Researcher: The target is phosphocarrier protein HPr, from bacteria.
Target sequence: MEREIKEDKMLEFQYVIKDETGLHARPAGMLAKLVKDADCAVTITKGDKSIDAGKLIAVMGLGIHKGDEITVSADDEEVLVRLKEFFETYL
Starting binder, the first parent: SEEEAEREALRELAREIEKEKKEVEEKGISDADEVEDKFDDLILKYIGVIGENMDAKLQELIRKILELIRRVEERERQ

Computed backbone of the complex, before any changes:
Amino acid sequence: MEREIKEDKMLEFQYVIKDETGLHARPAGMLAKLVKDADCAVTITKGDKSIDAGKLIAVMGLGIHKGDEITVSADDEEVLVRLKEFFETYL
Amino acid sequence: SEEEAEREALRELAREIEKEKKEVEEKGISDADEVEDKFDDLILKYIGVIGENMDAKLQELIRKILELIRRVEERERQ
Repeated sequence: MEREIKEDKMLEFQYVIKDETGLHARPAGMLAKLVKDADCAVTITKGDKSIDAGKLIAVMGLGIHKGDEITVSADDEEVLVRLKEFFETYL
Repeated sequence: SEEEAEREALRELAREIEKEKKEVEEKGISDADEVEDKFDDLILKYIGVIGENMDAKLQELIRKILELIRRVEERERQ
């Protein structure tokens, strides 16, 4: 008997921003597009504030700078892997 | 040239942003999420053409949008 277990896990990773300019306009726009194209709920959390990573202006409004730690959460593992690679490549 | 195309895209984006800002102010729009979504759509329309050489100018445009959003949010509270 094949048993299917549906996991409702929020997958996440923490990341410390390395880019001297922080999460600036162009990478923020690329991130928003990546998230919208994935059609998957993605959340960025800094401290006690959480926002939809697909909302470009909201992401910019968080004021994410070099050295800040953020948590990136998604409910799709492949999307989260792509997001981790994005941050490691550009930020 | 590619740089000229980037500058033209940025100028067009700036014109569209100013037009939308005027509409927000003239109509007294008080839904901050709606305003934010509109500006997201405008910027993302051009993000693929605007290169890293224009990031500072794009950042300045976004800073002005954030100022407008803050004013709309203040209006929501009234």
Everything here is computed rather than measured: the structures are predictions, and the binding changes reflect how a structure prediction model scores each variant's interface.

Researcher: Take the double mutant D37Y/L44K first. Both positions are in the binder's helix 2. D37 forms a salt bridge with the target's K55, and L44 lies against the target's G29, K36 and L56. What happens?

Modeller: The pair is predicted to destabilize the complex strongly, so the parent stays. Y37 has no steady contact with the target. K44 gains an H-bond to the backbone of G54, but it puts a positive charge close to the target's K36. Charge repulsion there, plus the lost salt bridge, probably hurts, though the two mutations can't be separated.

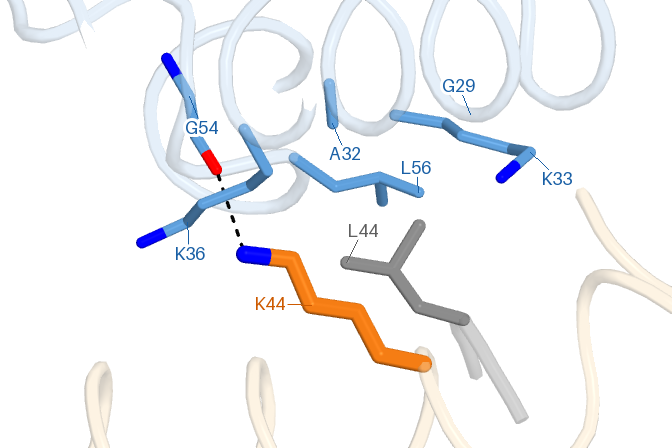
Close-up of L44K, with the old side chain in gray, the new one in orange and target residues G29, A32, K33, K36, G54 and L56 in blue. These views use one predicted model apiece and draw its polar contacts as dashes; the discussion ignores those that don't recur across predictions.

Researcher: Next is E36V, also in helix 2. E36 rests on the target's I57 and A58. Does a small greasy side chain do as well?

Modeller: No, E36V is predicted to be very harmful, and the parent is kept. V36 still meets I57 but loses A58. The binder's L44, I62 and L66 each lose a contact too, while D40 gains a salt bridge with the target's K36. One plausible reason is the loss of a negative charge near a lysine-bearing surface, although E36 itself shows no salt bridge.

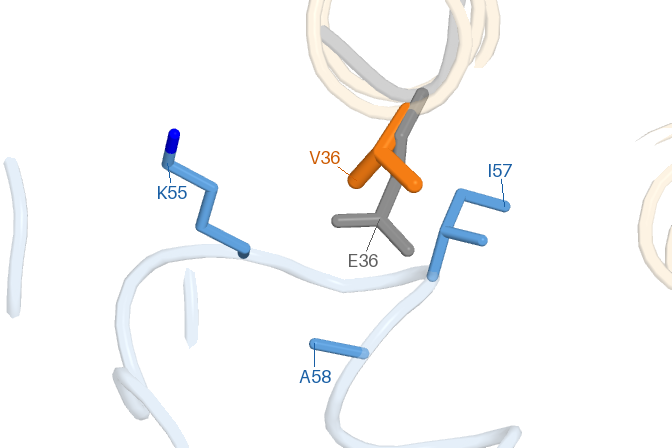
Close-up of E36V beside target residues K55, I57 and A58.

Researcher: Then E36I, at the same position and against the same parent. Isoleucine is bigger than valine, so could it recover the contact with A58?

Modeller: It doesn't. This mutant is also predicted to impair binding badly, and the parent stands. I36 touches I57 alone, and contacts made by L44, D55 and L66 thin out. Two hydrophobic replacements of different size now fail here, which fits the idea that the glutamate's charge matters.

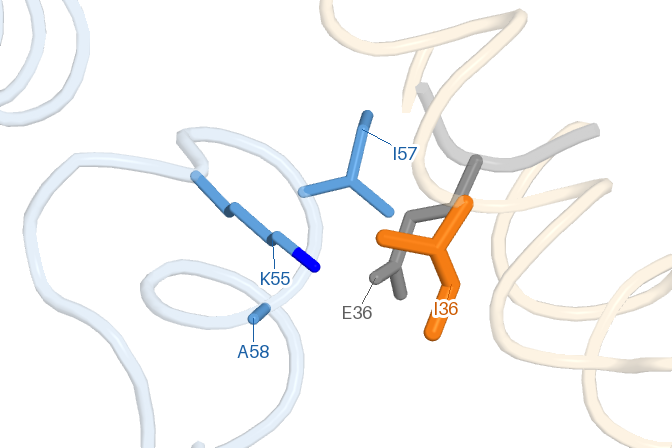
Close-up of E36I beside target residues K55, I57 and A58.

Researcher: What about Q59E in helix 3? Q59 sits against the target's H24 and A25, and its side chain makes an H-bond to the backbone of A25.

Modeller: Q59E is predicted to impair binding, by a plain margin, so the parent carries on. Yet E59 keeps all of those contacts, and E36 and I69 even gain one each. The contacts don't explain the result; the added negative charge is the obvious difference, but its effect isn't visible.

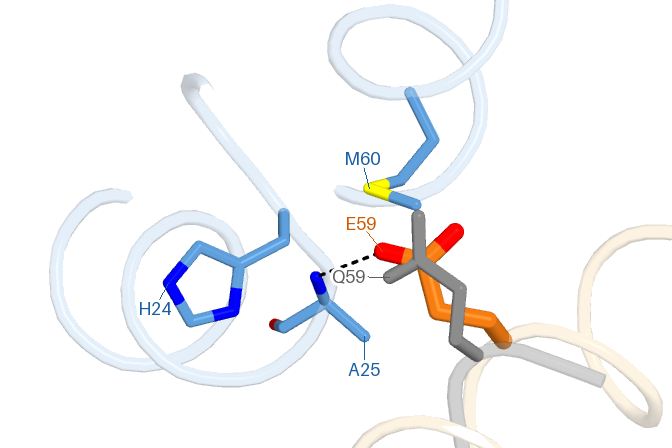
Close-up of Q59E beside target residues H24, A25 and M60.

Researcher: D55Y, then, near the start of helix 3. D55 has an H-bond to the target's H24, another to the backbone of R26, and also rests against H24. Could an aromatic ring replace that?

Modeller: The mutation is predicted to be harmful, and the parent stays. Y55 lies against H24 and R26, but both H-bonds are gone. The binder's I47 and Q59 each lose a contact as well. The likely reason is that added ring contact doesn't repay the lost polar ones.

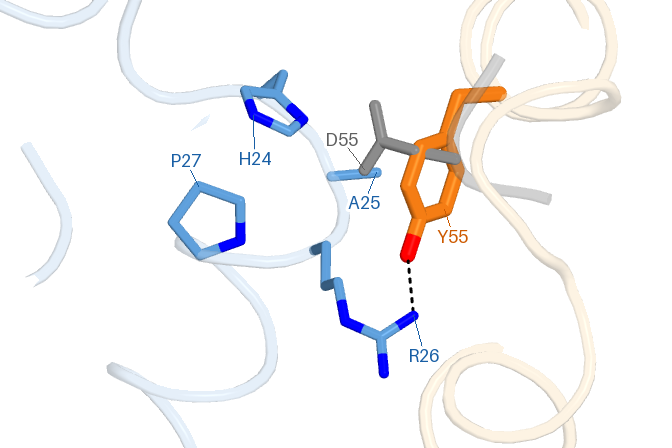
Close-up of D55Y beside target residues H24, A25, R26 and P27.

Researcher: Now the double mutant G51Y/E52Q. G51 is in the loop before helix 3 and E52 is at the start of that helix. Both only graze the target's R26.

Modeller: Together they are predicted to destabilize the complex strongly, so the parent is retained. Y51 and Q52 still only graze R26. Elsewhere E36 gains an H-bond to the backbone of A58, while L44 loses L56 and I62 loses I57. The direct contacts don't account for so large a drop, and neither mutation can be singled out.

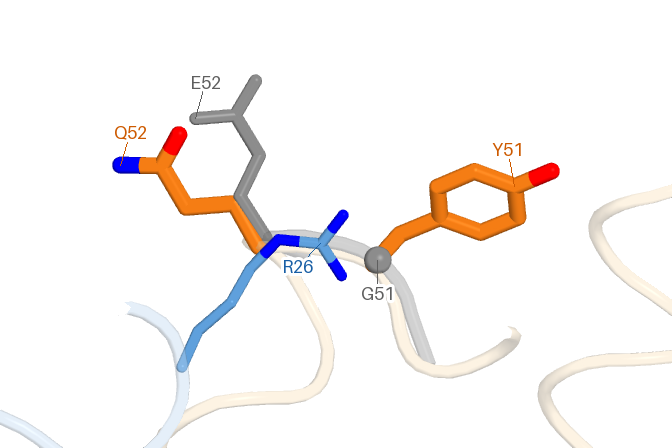
Close-up of G51Y and E52Q beside target residue R26.

Researcher: F39W is next, in helix 2. F39 has only a marginal contact with the target's I57. Is there room for a larger ring?

Modeller: Apparently not: F39W is predicted to impair binding severely, and the parent remains. W39 has no steady contact with the target. D55 loses its packing on H24 and its H-bond to the backbone of R26, and L66 loses G61. Since F39 itself hardly meets the target, the extra bulk may be disturbing the binder's own packing.

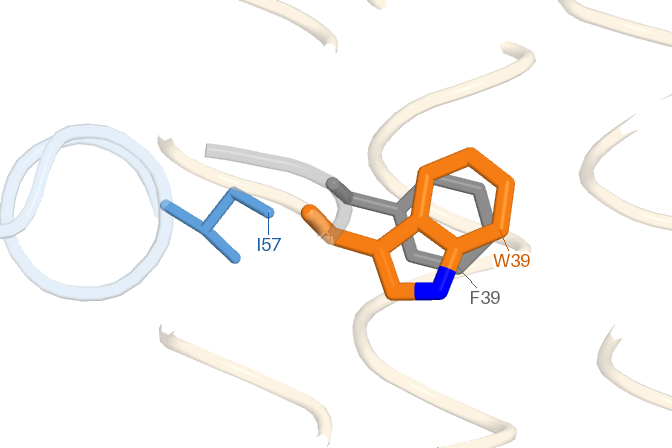
Close-up of F39W beside target residue I57.

Researcher: L58I, in helix 3, is a gentler change. L58 rests on the target's A25.

Modeller: That one is predicted to be harmless, about level with the parent, which is kept. I58 holds A25 just as before. E36 and D55 each gain a contact and I62 loses its touch on I57. The two side chains have the same size and greasiness, which probably explains the tie.

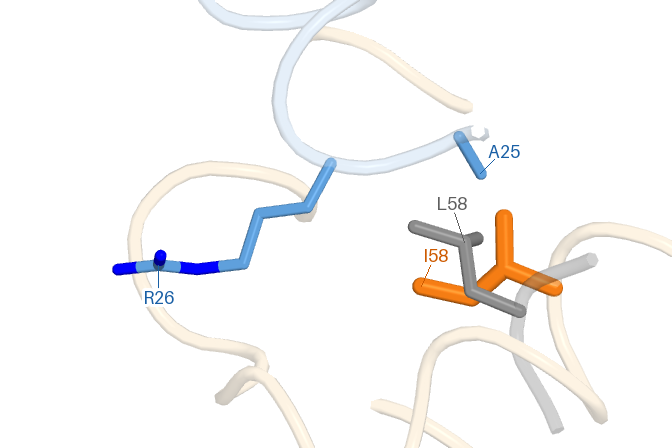
Close-up of L58I beside target residues A25 and R26.

Researcher: Back to position 39 with F39R. It swaps the ring that grazes I57 for a long, positively charged side chain.

Modeller: F39R is predicted to be very harmful, and the parent stays. The model doesn't place this mutant confidently enough for its contacts to be read. A charge where an aromatic ring was buried or partly buried would be a reasonable suspect, but that is only inference.

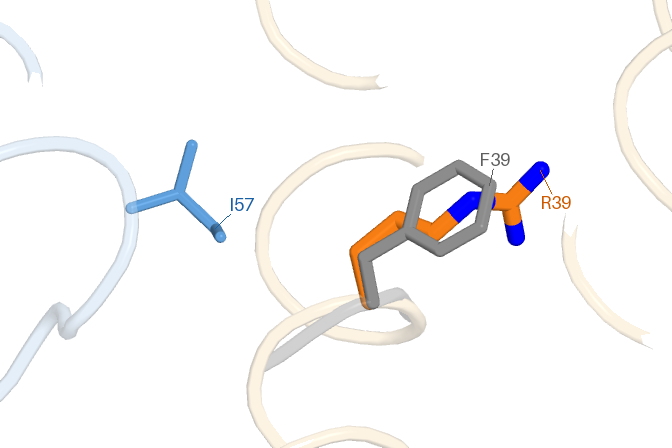
Close-up of F39R beside target residue I57.

Researcher: Consider L66M in helix 3. L66 lies against the target's I57 and G61.

Modeller: This mutation is predicted to improve binding plainly, so L66M becomes the new parent. M66 keeps I57 and trades G61 for M60, while I69 picks up I57. L44, Q59 and I62 each lose a contact, so the gain isn't a matter of counting. Methionine's longer, more flexible side chain may simply suit this greasy patch.

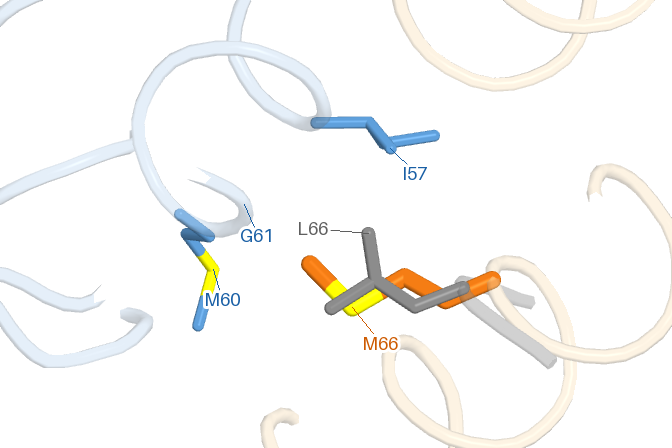
Close-up of L66M beside target residues I57, M60 and G61.

Researcher: On that parent, L44I/I69V. L44 now touches the target's G29, A32 and K36, and I69, in helix 3, touches I57.

Modeller: The pair is predicted to stabilize the complex further, again plainly, and it is carried forward as the parent. I44 meets A32, K33 and K36, while V69 only grazes I57. I47 gains R26 and M30, and D55 gains R26. The reshaped side chain at 44 may let its neighbours settle closer, but the two mutations arrive together, so neither earns the credit alone.

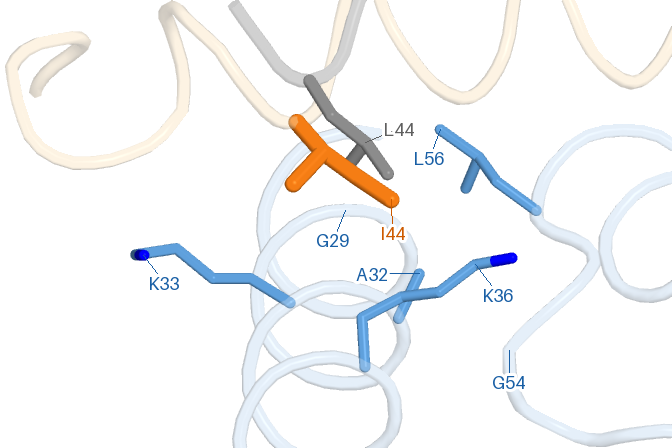
Close-up of L44I beside target residues G29, A32, K33, K36, G54 and L56.

Researcher: D40S, in helix 2? D40 rests on the target's K55 and L56, and its side chain makes H-bonds to the backbone of L56 and I57.

Modeller: D40S is predicted to be harmful, and the parent holds. S40 keeps both H-bonds but loses the packing, and D41 gains a salt bridge with K36. Serine is smaller and uncharged, so it probably offers less to the lysine at 55.

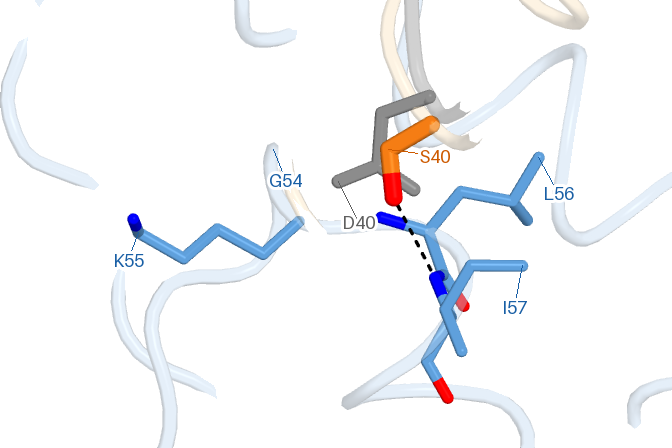
Close-up of D40S beside target residues G54, K55, L56 and I57.

Researcher: I47L keeps the atom count and moves a branch. In the parent, I47 reaches the target's R26, G29, M30 and K33.

Modeller: Even so, it is predicted to impair binding, and the parent stays. L47 holds only G29. Q59 gains M60, and D55 loses R26. Shape seems to matter here, since size and greasiness are unchanged.

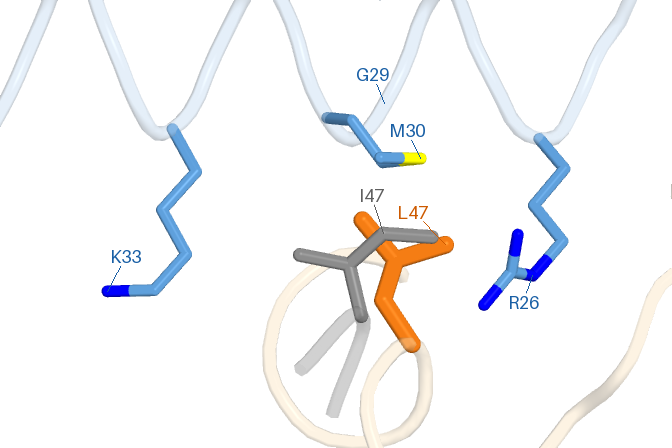
Close-up of I47L beside target residues R26, G29, M30 and K33.

Researcher: I50L moves to the loop between helices 2 and 3. There the binder's own backbone at I50 makes an H-bond to the target's R26.

Modeller: I50L is predicted to be harmless, neither better nor worse than the parent, which is kept. L50 makes the same backbone H-bond. As the side chain isn't the part making it, one greasy residue can probably stand in for another.

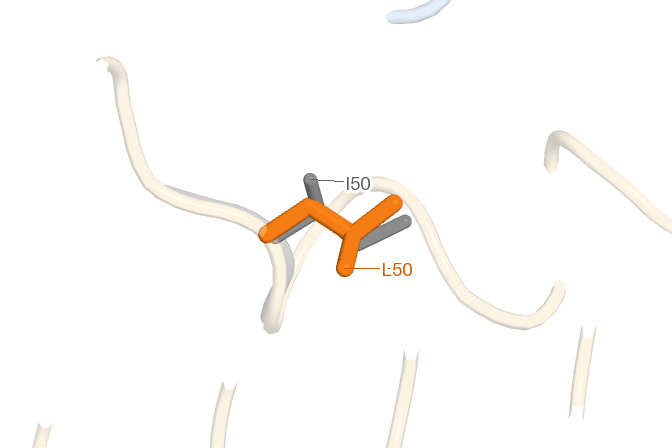
Close-up of I50L, with no target residue close enough to be drawn.

Researcher: And E16K/I50L, which adds a charge swap in helix 1, where E16 has no steady contact with the target?

Modeller: Also harmless by prediction, so the parent doesn't change. K16 stays clear of the target and L50 keeps its backbone H-bond. Distance from the interface likely explains why reversing that charge costs nothing visible.

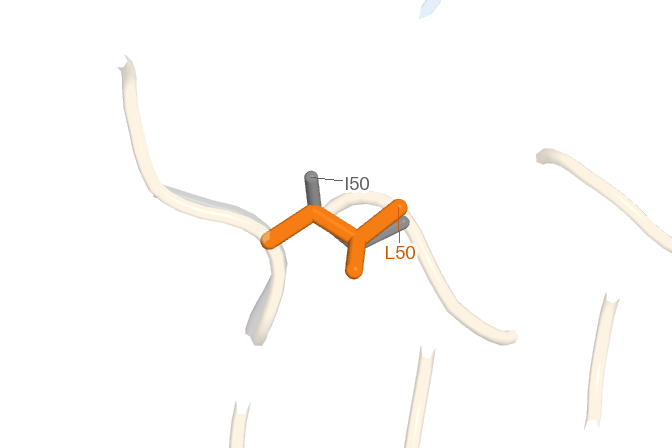
Close-up of I50L in the E16K/I50L mutant, with no target residue close enough to be drawn.

Researcher: I50T, then: same loop position, same backbone H-bond to R26, but a smaller and more polar side chain.

Modeller: Here the mutation is predicted to impair binding, and the parent is retained. T50 still makes the backbone H-bond, but I47 loses R26. Position 50 may want greasy bulk even without side-chain contact with the target.

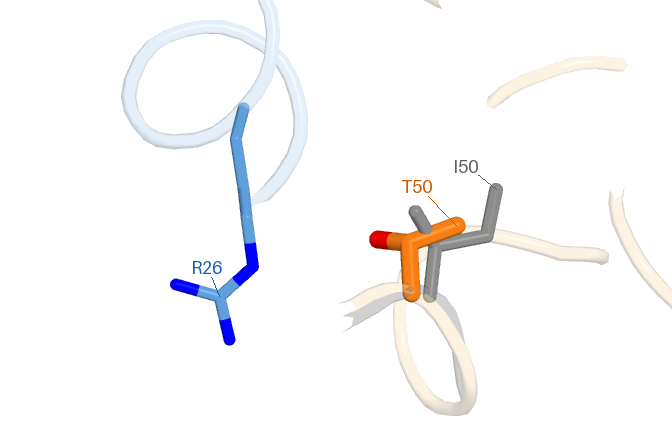
Close-up of I50T beside target residue R26.

Researcher: What of I47A/D55G? I47 covers R26, G29, M30 and K33. D55 contacts H24 and R26 and has H-bonds to H24 and to the backbone of R26.

Modeller: The double mutant is predicted to destabilize the complex strongly, so the parent stays. A47 retains only G29, and G55 has no steady contact. E52 gains a salt bridge with R26, evidently too little to compensate. Both side chains are cut back at once, so the loss can't be divided between them.

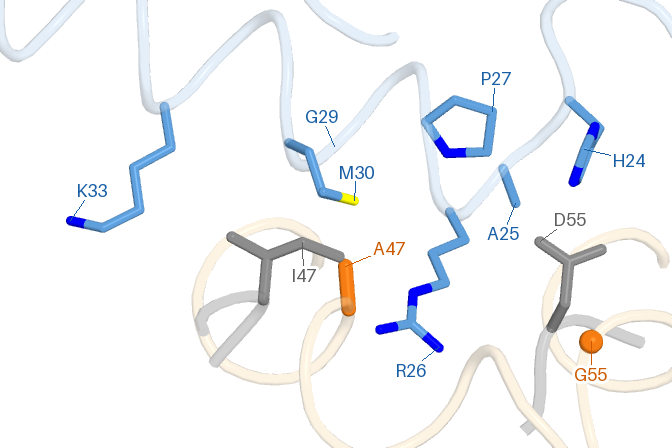
Close-up of I47A and D55G beside target residues H24, A25, R26, P27, G29, M30 and K33.

Researcher: And I44Q/E52D? I44 lies on A32, K33 and K36, and E52 grazes R26.

Modeller: This pair is predicted to be very harmful, and the parent is kept. Q44 only skims its neighbours, and I47 loses R26, M30 and K33. D52 does form a salt bridge with R26. A polar side chain at 44 probably packs poorly, though E52D may contribute.

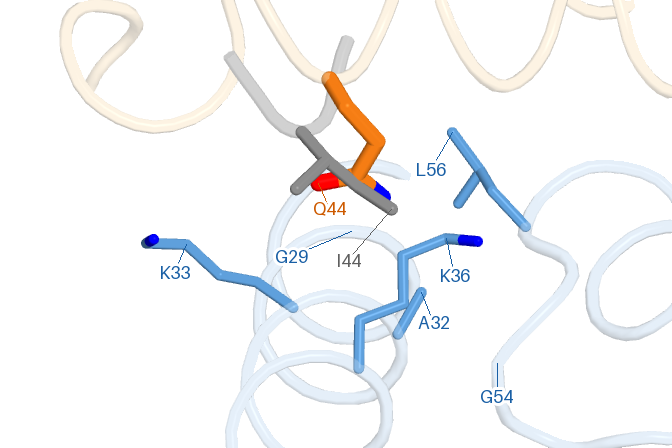
Close-up of I44Q beside target residues G29, A32, K33, K36, G54 and L56.

Researcher: Which design comes out best?

Modeller: The parent carrying L66M, L44I and I69V, predicted to bind plainly better than the starting design.
Best design: SEEEAEREALRELAREIEKEKKEVEEKGISDADEVEDKFDDLIIKYIGVIGENMDAKLQELIRKIMELVRRVEERERQ

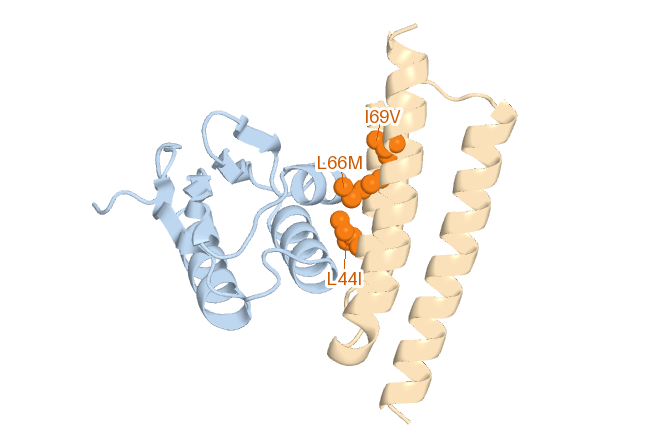
The whole final complex, with the target in pale blue, the binder in pale orange and the side chains that differ from the start as orange spheres.

Researcher: So what does this target want from a binder?

Modeller: The predictions favor a greasy core with acidic and polar residues around it. In helix 2, positions 44 and 47 face G29 to K36 and want branched hydrophobics: isoleucine at 47 beats leucine, while lysine or glutamine at 44 appears only in poor pairs. In helix 3, methionine at 66 suits I57 and M60, and leucine or isoleucine serves at 58.

Around that core, keep E36, D40 and D55, where every replacement tried is predicted to hurt, although D55G was tested only alongside I47A. D37 pairs with K55 and looks worth keeping, but its one test was shared. Keep glutamine at 59, too, even though the contacts don't show why glutamate is worse. F39 should stay: neither a larger ring nor a positive charge is tolerated there. Position 50 accepts isoleucine or leucine, but not threonine.

What to avoid, then, is positive charge near K36, hydrophobic swaps for E36, and trimming the side chains that cover R26 to K33.